User: The target is holo-[acyl-carrier-protein] synthase from a Marinimicrobia bacterium.

Target sequence: MISVGTDIVKVSRIKKLLNNERFIHRVYSKKEIDYCLSRPYPELSFSGKFAGKEAVKKALYSSGRIKYIPTFKSIQILNKKDFSPFVEIDITGFYQNIVFYISVSHEKNYAIAFVHADIN

Starting nanobody, numbered sequentially along the chain: QVQLQESGGGLVQAGGSLRLSCAASGYSLRFYTVGWYRQAPGKEREFVAAIRYRGITYYADSVKGRFTISRDNAKNTVYLQMNSLKPEDTAVYYCAAEYFTSPERLYWGQGTQVTVSS

Computed backbone of the complex, before any changes:
Amino acid sequence: MISVGTDIVKVSRIKKLLNNERFIHRVYSKKEIDYCLSRPYPELSFSGKFAGKEAVKKALYSSGRIKYIPTFKSIQILNKKDFSPFVEIDITGFYQNIVFYISVSHEKNYAIAFVHADIN
Amino acid sequence: QVQLQESGGGLVQAGGSLRLSCAASGYSLRFYTVGWYRQAPGKEREFVAAIRYRGITYYADSVKGRFTISRDNAKNTVYLQMNSLKPEDTAVYYCAAEYFTSPERLYWGQGTQVTVSS
Repeated sequence: MISVGTDIVKVSRIKKLLNNERFIHRVYSKKEIDYCLSRPYPELSFSGKFAGKEAVKKALYSSGRIKYIPTFKSIQILNKKDFSPFVEIDITGFYQNIVFYISVSHEKNYAIAFVHADIN
Repeated sequence: QVQLQESGGGLVQAGGSLRLSCAASGYSLRFYTVGWYRQAPGKEREFVAAIRYRGITYYADSVKGRFTISRDNAKNTVYLQMNSLKPEDTAVYYCAAEYFTSPERLYWGQGTQVTVSS
């Protein structure tokens, strides 16, 4: 079974939320925070990961297989050495055979994510 | 918001070394650019060194090669290692922090005195 999700966010909206450290720690893991702060424009990276998390939630929701609503923080949008994103999620409620594929893009004002969930 | 406490100042002979500490409470310094500034009596406050949230460092020309700024996120503390001190380094040293989304808002510590005797 294939399920998809996409999300687009305004960077300016995320930037306002980033003024609150409690928001940052509620939404992002330590690994995600470290990565975003290493980038030339941290707010773009934070926005890309936010869009990625929303896209994962949408893919899981549209699959009809959600047993519980995963937290933003539990859906990690991590990066490989070449900076390409990948999803790491604890899916104890969706045991077995979910593979996520993700693409993230951002411009100055917007971030977009597309998620493909391969559910067996 | 963030509260900064400097320590490590004191009296030292020319050529000596001191290490200043800027410890934070309230919020994590990892999200801040942290800088050191100094003010000698009767003079304007001047920039000394800074470390950004990315780890990039900046130094005033007058201290480059003698001072080293560093950050320990686990201790939520920024350090200024001052070597080869000169009498003209005598000043009150202030720690200042600037949040990564709000570059025009500085939060200041209370300062620590450094006195270099000839």

Model: All structures and binding effects here are computed predictions, not laboratory measurements.

User: Will the target be bound less tightly after p.Tyr99Arg in CDR3?

Model: No, more tightly, by prediction, so this variant becomes the baseline. Arginine keeps tyrosine's hydrogen bond to the target's Leu18 backbone and its contact with Asn19, but leaves Glu21. The binder's Ser28 side chain now hydrogen-bonds to Glu21 and its Thr101 reaches Leu18, while its Phe31 loses the target's His25. The benefit may lie in this resettling.

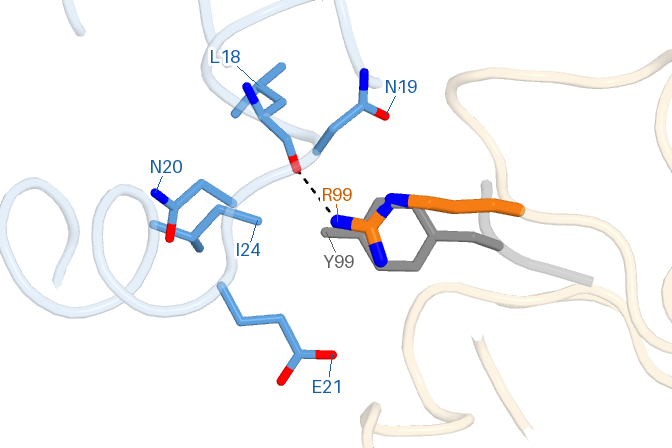
The p.Tyr99Arg site, old side chain gray and new orange, with target Leu18, Asn19 and Glu21 in blue. Only one of the repeated predictions is pictured each time, with dashes for its possible hydrogen bonds; the text follows the consensus of the predictions, so the two can differ.

User: Say whether p.Arg30Ile in CDR1 raises binding.

Model: It does in the model, and Ile30 joins the baseline. A salt bridge to the target's Asp34 gives way to a faint touch on Leu37. Exposed salt bridges are often worth little, and in the starting design this arginine lies near the target's Lys30, so removing its charge may relieve repulsion.

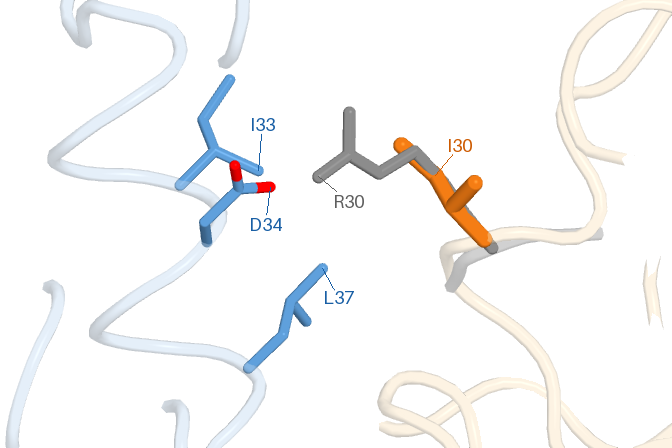
The p.Arg30Ile site with target Ile33, Asp34 and Leu37.

User: How does p.Val34Ile in CDR1 look for binding?

Model: Unremarkable, with predicted binding about the same. Neither side chain makes lasting contact with the target, so the extra carbon appears to offer nothing. The baseline keeps Val34.

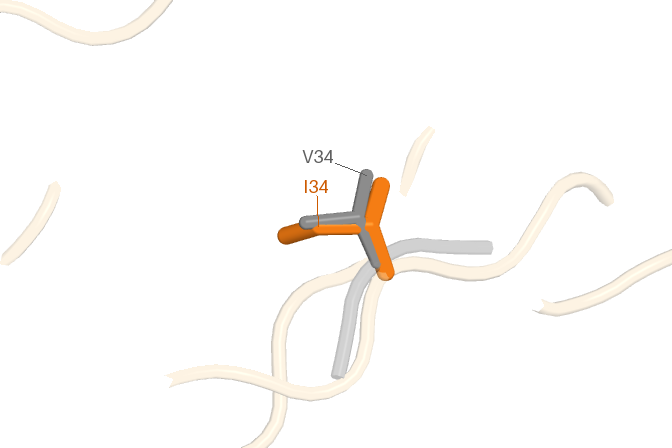
The p.Val34Ile site, with no target residue close enough to show.

User: Is p.Arg99Ser a gain-of-affinity substitution?

Model: No, it sharply reduces predicted affinity, and the binder cannot be placed reliably. Serine is probably too short to replace arginine against the target's Leu18 backbone and Asn19.

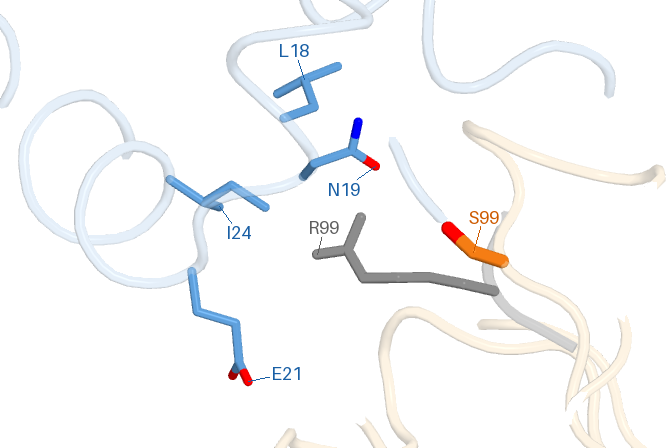
The p.Arg99Ser site with target Leu18, Asn19 and Glu21.

User: Would swapping the baseline for the CDR2 variant p.Arg54Gln improve our hit?

Model: No, it's predicted to be a lateral change, so Arg54 stays. Arginine rests against the target's Leu37 and Ser38, glutamine against Asp34 and Ser38. The positive charge seems dispensable.

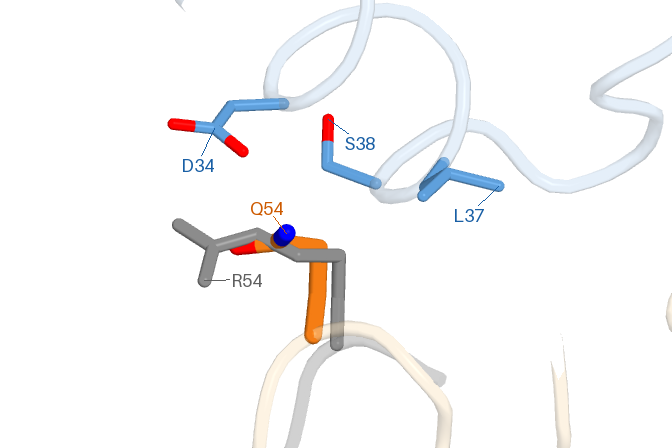
The p.Arg54Gln site with target Asp34, Leu37 and Ser38.

User: What's the binding outcome of the reversion p.Arg99Tyr?

Model: A predicted reduction, confirming the preference for arginine with Ile30 present. Both residues bond to the target's Leu18 backbone and touch Asn19. With tyrosine, the binder's Phe31 and Phe100 gain contact with His25 and Ile24 respectively, but its Thr101 loses Leu18, which may matter more.

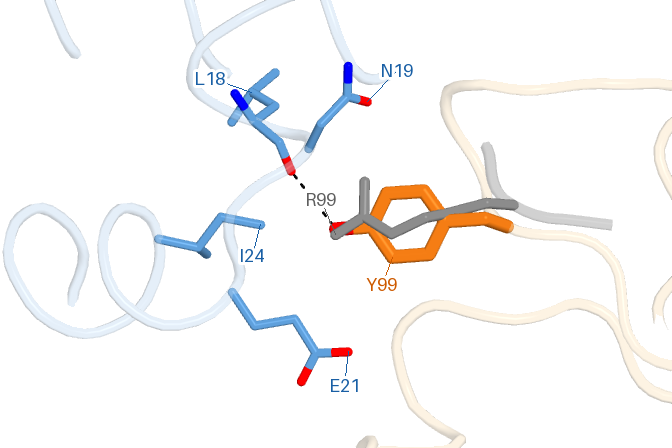
The p.Arg99Tyr site with target Leu18, Asn19 and Ile24.

User: Will the target be bound less tightly after p.Thr101Tyr in CDR3?

Model: Yes, far less tightly, the prediction says, and no dependable binding mode emerges. Threonine sits against the target's Leu18 and hydrogen-bonds to Asn19. A large ring probably cannot fit there and preserve that bond.

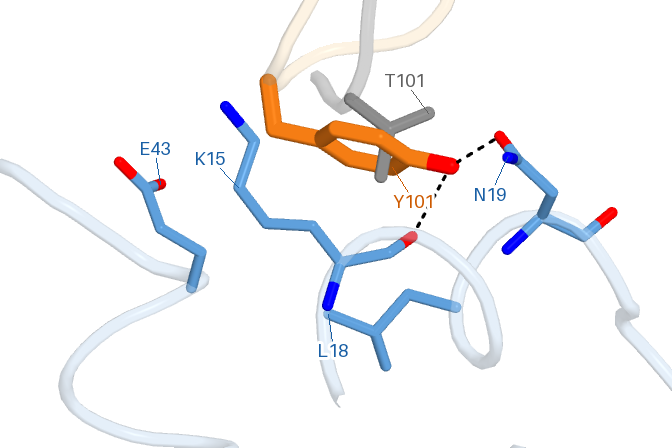
The p.Thr101Tyr site with target Lys15, Leu18 and Asn19.

User: Say whether p.Phe100Leu in CDR3 raises binding.

Model: It doesn't; predicted binding falls steeply, and the complex becomes uncertain. Phenylalanine nestles among the target's Leu18, Leu37, Pro42 and Phe46. Leucine is also hydrophobic, but presumably lacks the size and flat face to fill this patch.

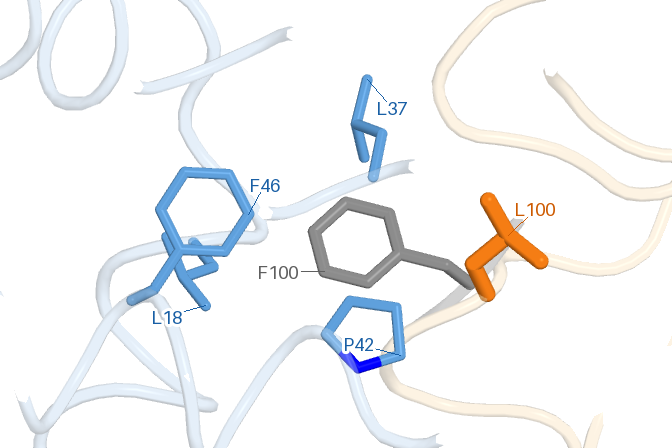
The p.Phe100Leu site with target Leu18, Leu37, Pro42 and Phe46.

User: How does p.Ser102Pro in CDR3 look for binding?

Model: Very poor; modelled binding deteriorates greatly. Serine has no persistent target contact. Proline touches the target's Lys15, and the binder's Arg52 gains a bond to the Arg39 backbone, but Thr101 loses its contact with Leu18. Proline's rigidity may distort CDR3, though the contacts alone don't explain so large a drop.

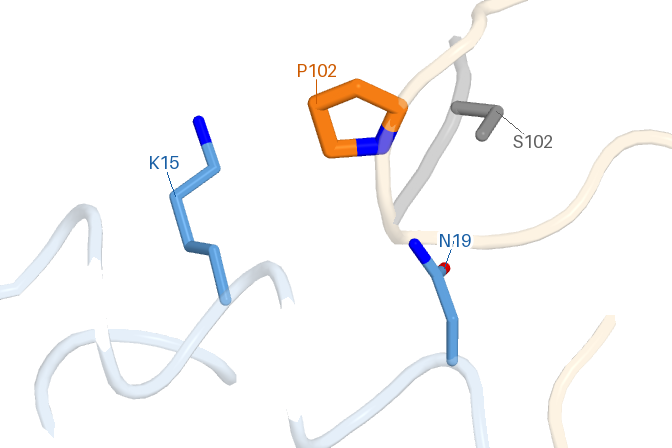
The p.Ser102Pro site with target Lys15 and Asn19.

User: Is p.Arg54Asn a gain-of-affinity substitution?

Model: No, predicted affinity is essentially unchanged, and the baseline stands. Asparagine only brushes the target's Leu37 and Ser38, while the binder's Tyr27 settles against Glu21. Arginine's closer packing seems to contribute little.

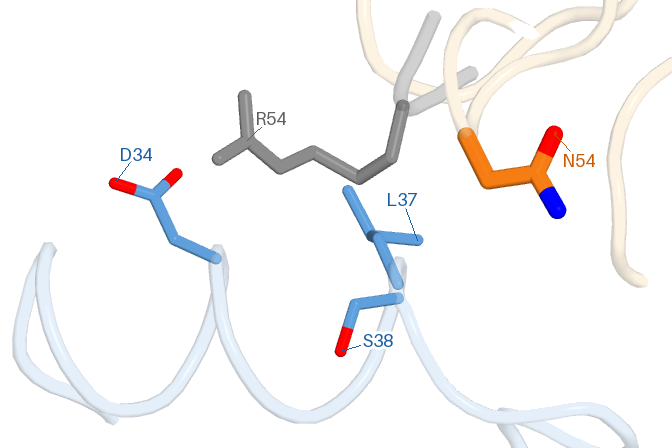
The p.Arg54Asn site with target Asp34, Leu37 and Ser38.

User: Would taking the CDR1 variant p.Phe31Leu over the baseline improve our hit?

Model: No, it's a major predicted setback, with no trustworthy docking. Phenylalanine lies across the target's Glu21, Ile24 and Leu37, and the smaller leucine probably cannot span them.

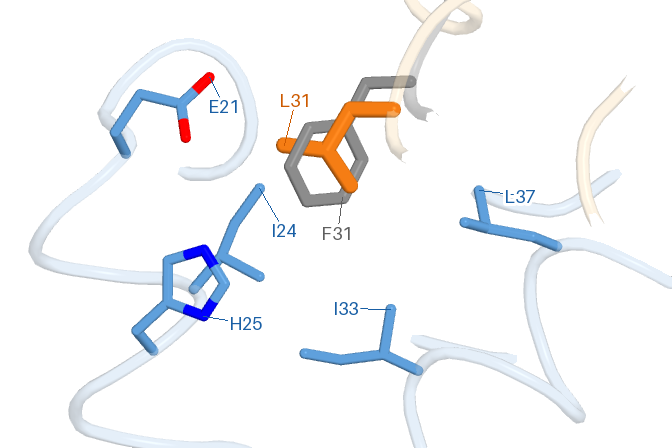
The p.Phe31Leu site with target Glu21, Ile24 and Leu37.

User: What's the binding outcome of p.Ser28Tyr in CDR1?

Model: A reduction, as computed. The backbone hydrogen bond to the target's Glu21 survives, but serine's side-chain bond is replaced by ring packing. The binder's Tyr27 and Arg99 also close on Glu21, the latter forming a salt bridge. These additions apparently don't make up for the small, well-placed hydroxyl.

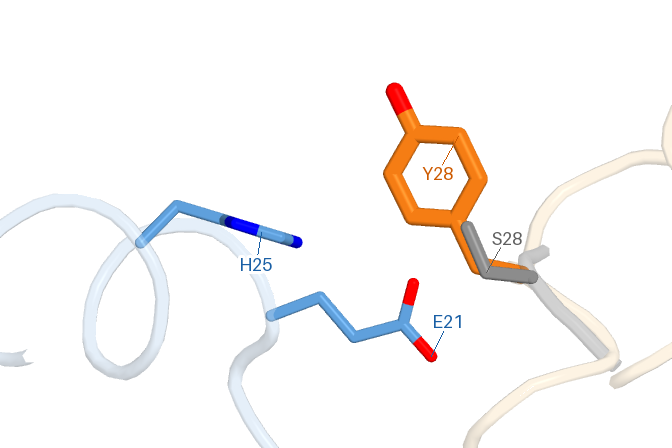
The p.Ser28Tyr site with target Glu21 and His25.

User: Will the target be bound less tightly after p.Phe31Lys?

Model: Yes, much less tightly in the model, which finds no convincing arrangement. Lysine might in principle pair with the target's Glu21, but it removes the ring and would bring charge toward hydrophobic Ile24 and Leu37.

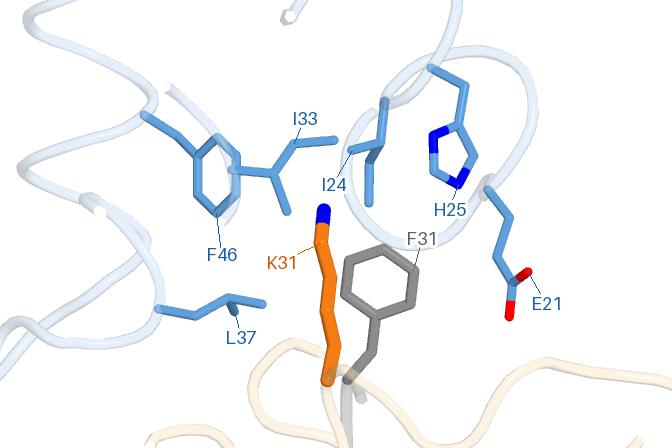
The p.Phe31Lys variant laid onto the baseline's pose, with target Glu21, Ile24 and Leu37.

User: Say whether p.Arg99Leu raises binding.

Model: It doesn't; it lowers predicted binding greatly and leaves the binder's position unresolved. Leucine offers bulk, but its side chain cannot hydrogen-bond to the target's Leu18 backbone, which suggests packing alone is insufficient.

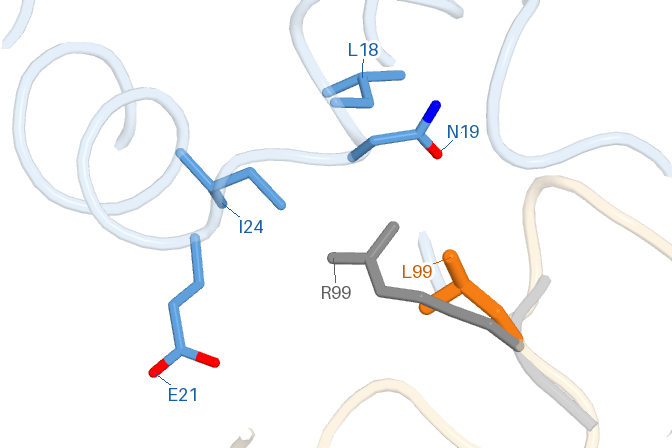
The p.Arg99Leu site with target Leu18, Asn19 and Glu21.

User: How does p.Tyr27Ile in CDR1 look for binding?

Model: Poor; predicted binding weakens. Both residues merely graze the target's Glu21, so the contacts don't explain it. Tyrosine may help shape the loop.

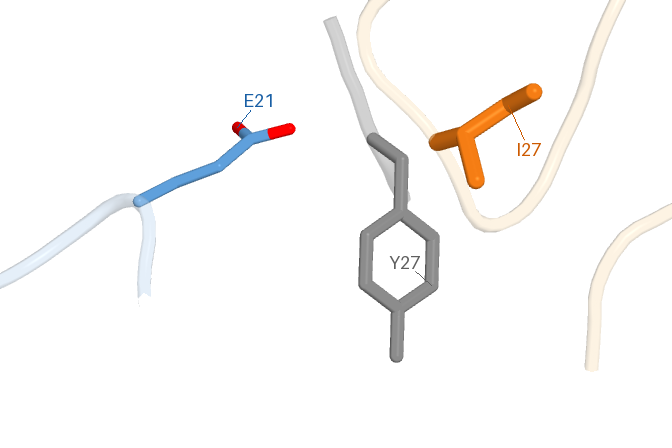
The p.Tyr27Ile site with target Glu21.

User: Is p.Arg99Thr a gain-of-affinity substitution?

Model: No, computed affinity drops heavily, with no reliable complex. Like serine, threonine can donate a hydrogen bond but probably falls short of the target's Leu18 backbone. This position seems to need both reach and a donor.

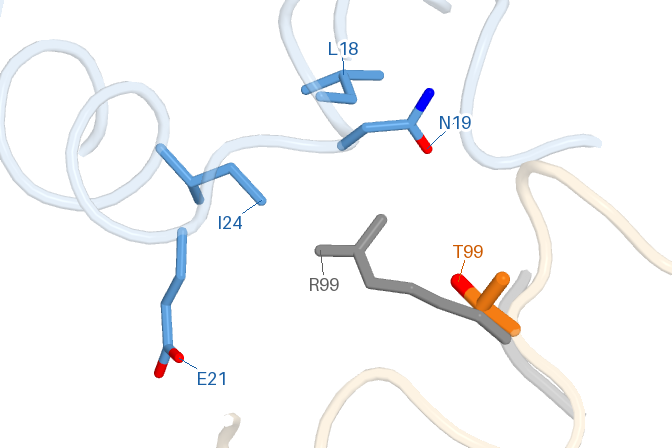
The p.Arg99Thr site with target Leu18, Asn19 and Glu21.

User: Would swapping the baseline for the p.Phe31Ser variant improve our hit?

Model: No, a severe setback is predicted, and the binding mode is again in doubt. Small, polar serine would leave the target's Ile24 and Leu37 largely uncovered. Together with leucine and lysine, it points to a need for the ring.

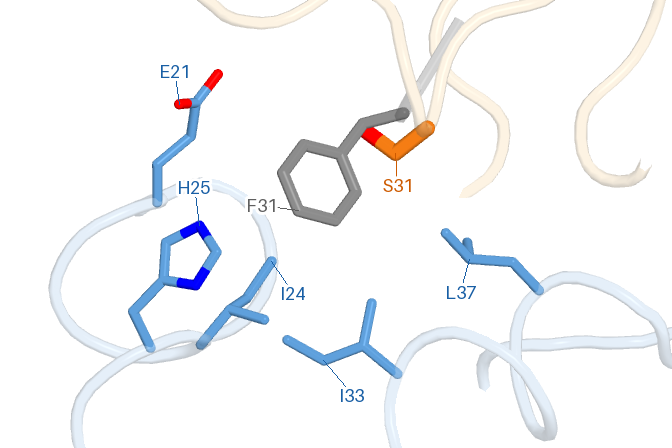
The p.Phe31Ser variant laid onto the baseline's pose, with target Glu21, Ile24 and Leu37.

User: What's the binding outcome of p.Arg54Gly?

Model: A large predicted improvement, making this the baseline. Glycine only skims the target's Leu37 and Ser38, where arginine rested. However, the binder's Arg52 now hydrogen-bonds to the backbones of Leu37 and Arg39, and its Phe100 reaches Ile24. Since glutamine and asparagine bring no such benefit, glycine's flexibility or lack of a side chain probably lets CDR2 seat better.

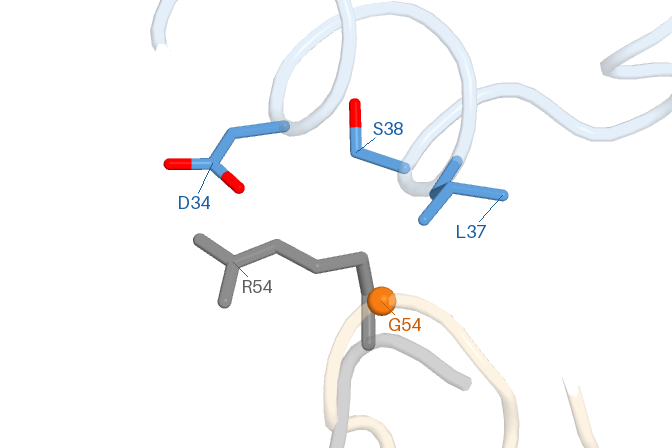
The p.Arg54Gly site with target Asp34, Leu37 and Ser38.

User: Will the target be bound less tightly after p.Gly54Ser?

Model: Yes, less tightly, by prediction, so Gly54 stays. Serine keeps only a light touch on the target's Leu37. The binder's Tyr27 gains contact with Glu21, but Arg52 loses its bonds to the target backbone and Phe100 leaves Ile24. Even a small side chain seems to undo the fit.

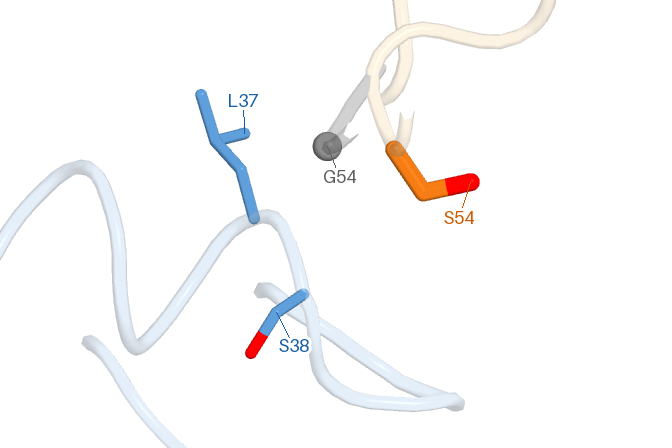
The p.Gly54Ser site with target Leu37 and Ser38.

User: Which design comes out best overall?

Model: The one carrying p.Arg30Ile, p.Arg54Gly and p.Tyr99Arg. It has a confidently modelled interface and is predicted to bind far better than the start.

Final sequence: QVQLQESGGGLVQAGGSLRLSCAASGYSLIFYTVGWYRQAPGKEREFVAAIRYGGITYYADSVKGRFTISRDNAKNTVYLQMNSLKPEDTAVYYCAAERFTSPERLYWGQGTQVTVSS

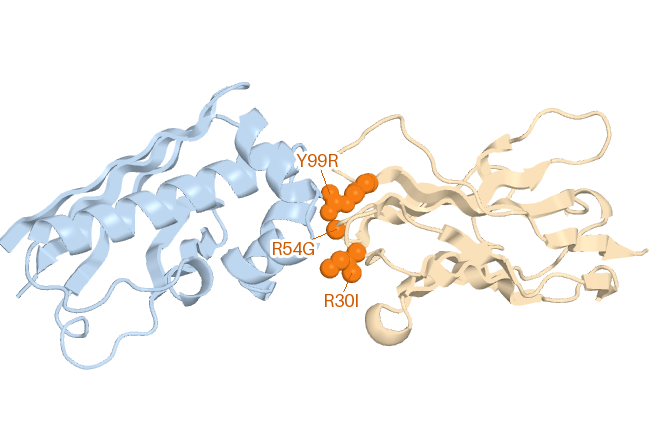
The final complex, target pale blue and binder pale orange, with the substituted positions as orange spheres.

User: What does this target want from a binder?

Model: The predictions favor aromatic rings on its hydrophobic, mostly helical surface: the binder's Phe31 over Ile24 and Leu37, Phe100 among Leu18, Ile24, Leu37, Pro42 and Phe46, and Tyr53, which is untested, against Leu37 and Pro42.

Around these they favor well-placed hydrogen bonds. On the binder, that means small hydroxyl residues at 28 and 101, facing the target's Glu21 and Asn19, and a long donor at 99, preferably arginine, for Leu18 and Asn19. Glycine at 54 appears to let Arg52 reach the backbone of the target's Leu37 and Arg39. The binder also scores better with isoleucine than arginine at 30, and with tyrosine than isoleucine at 27.

The predictions argue against replacing either phenylalanine with a non-aromatic residue, short or nonpolar residues at 99, bulky rings at 28 or 101, proline at 102, and restoring a side chain at 54.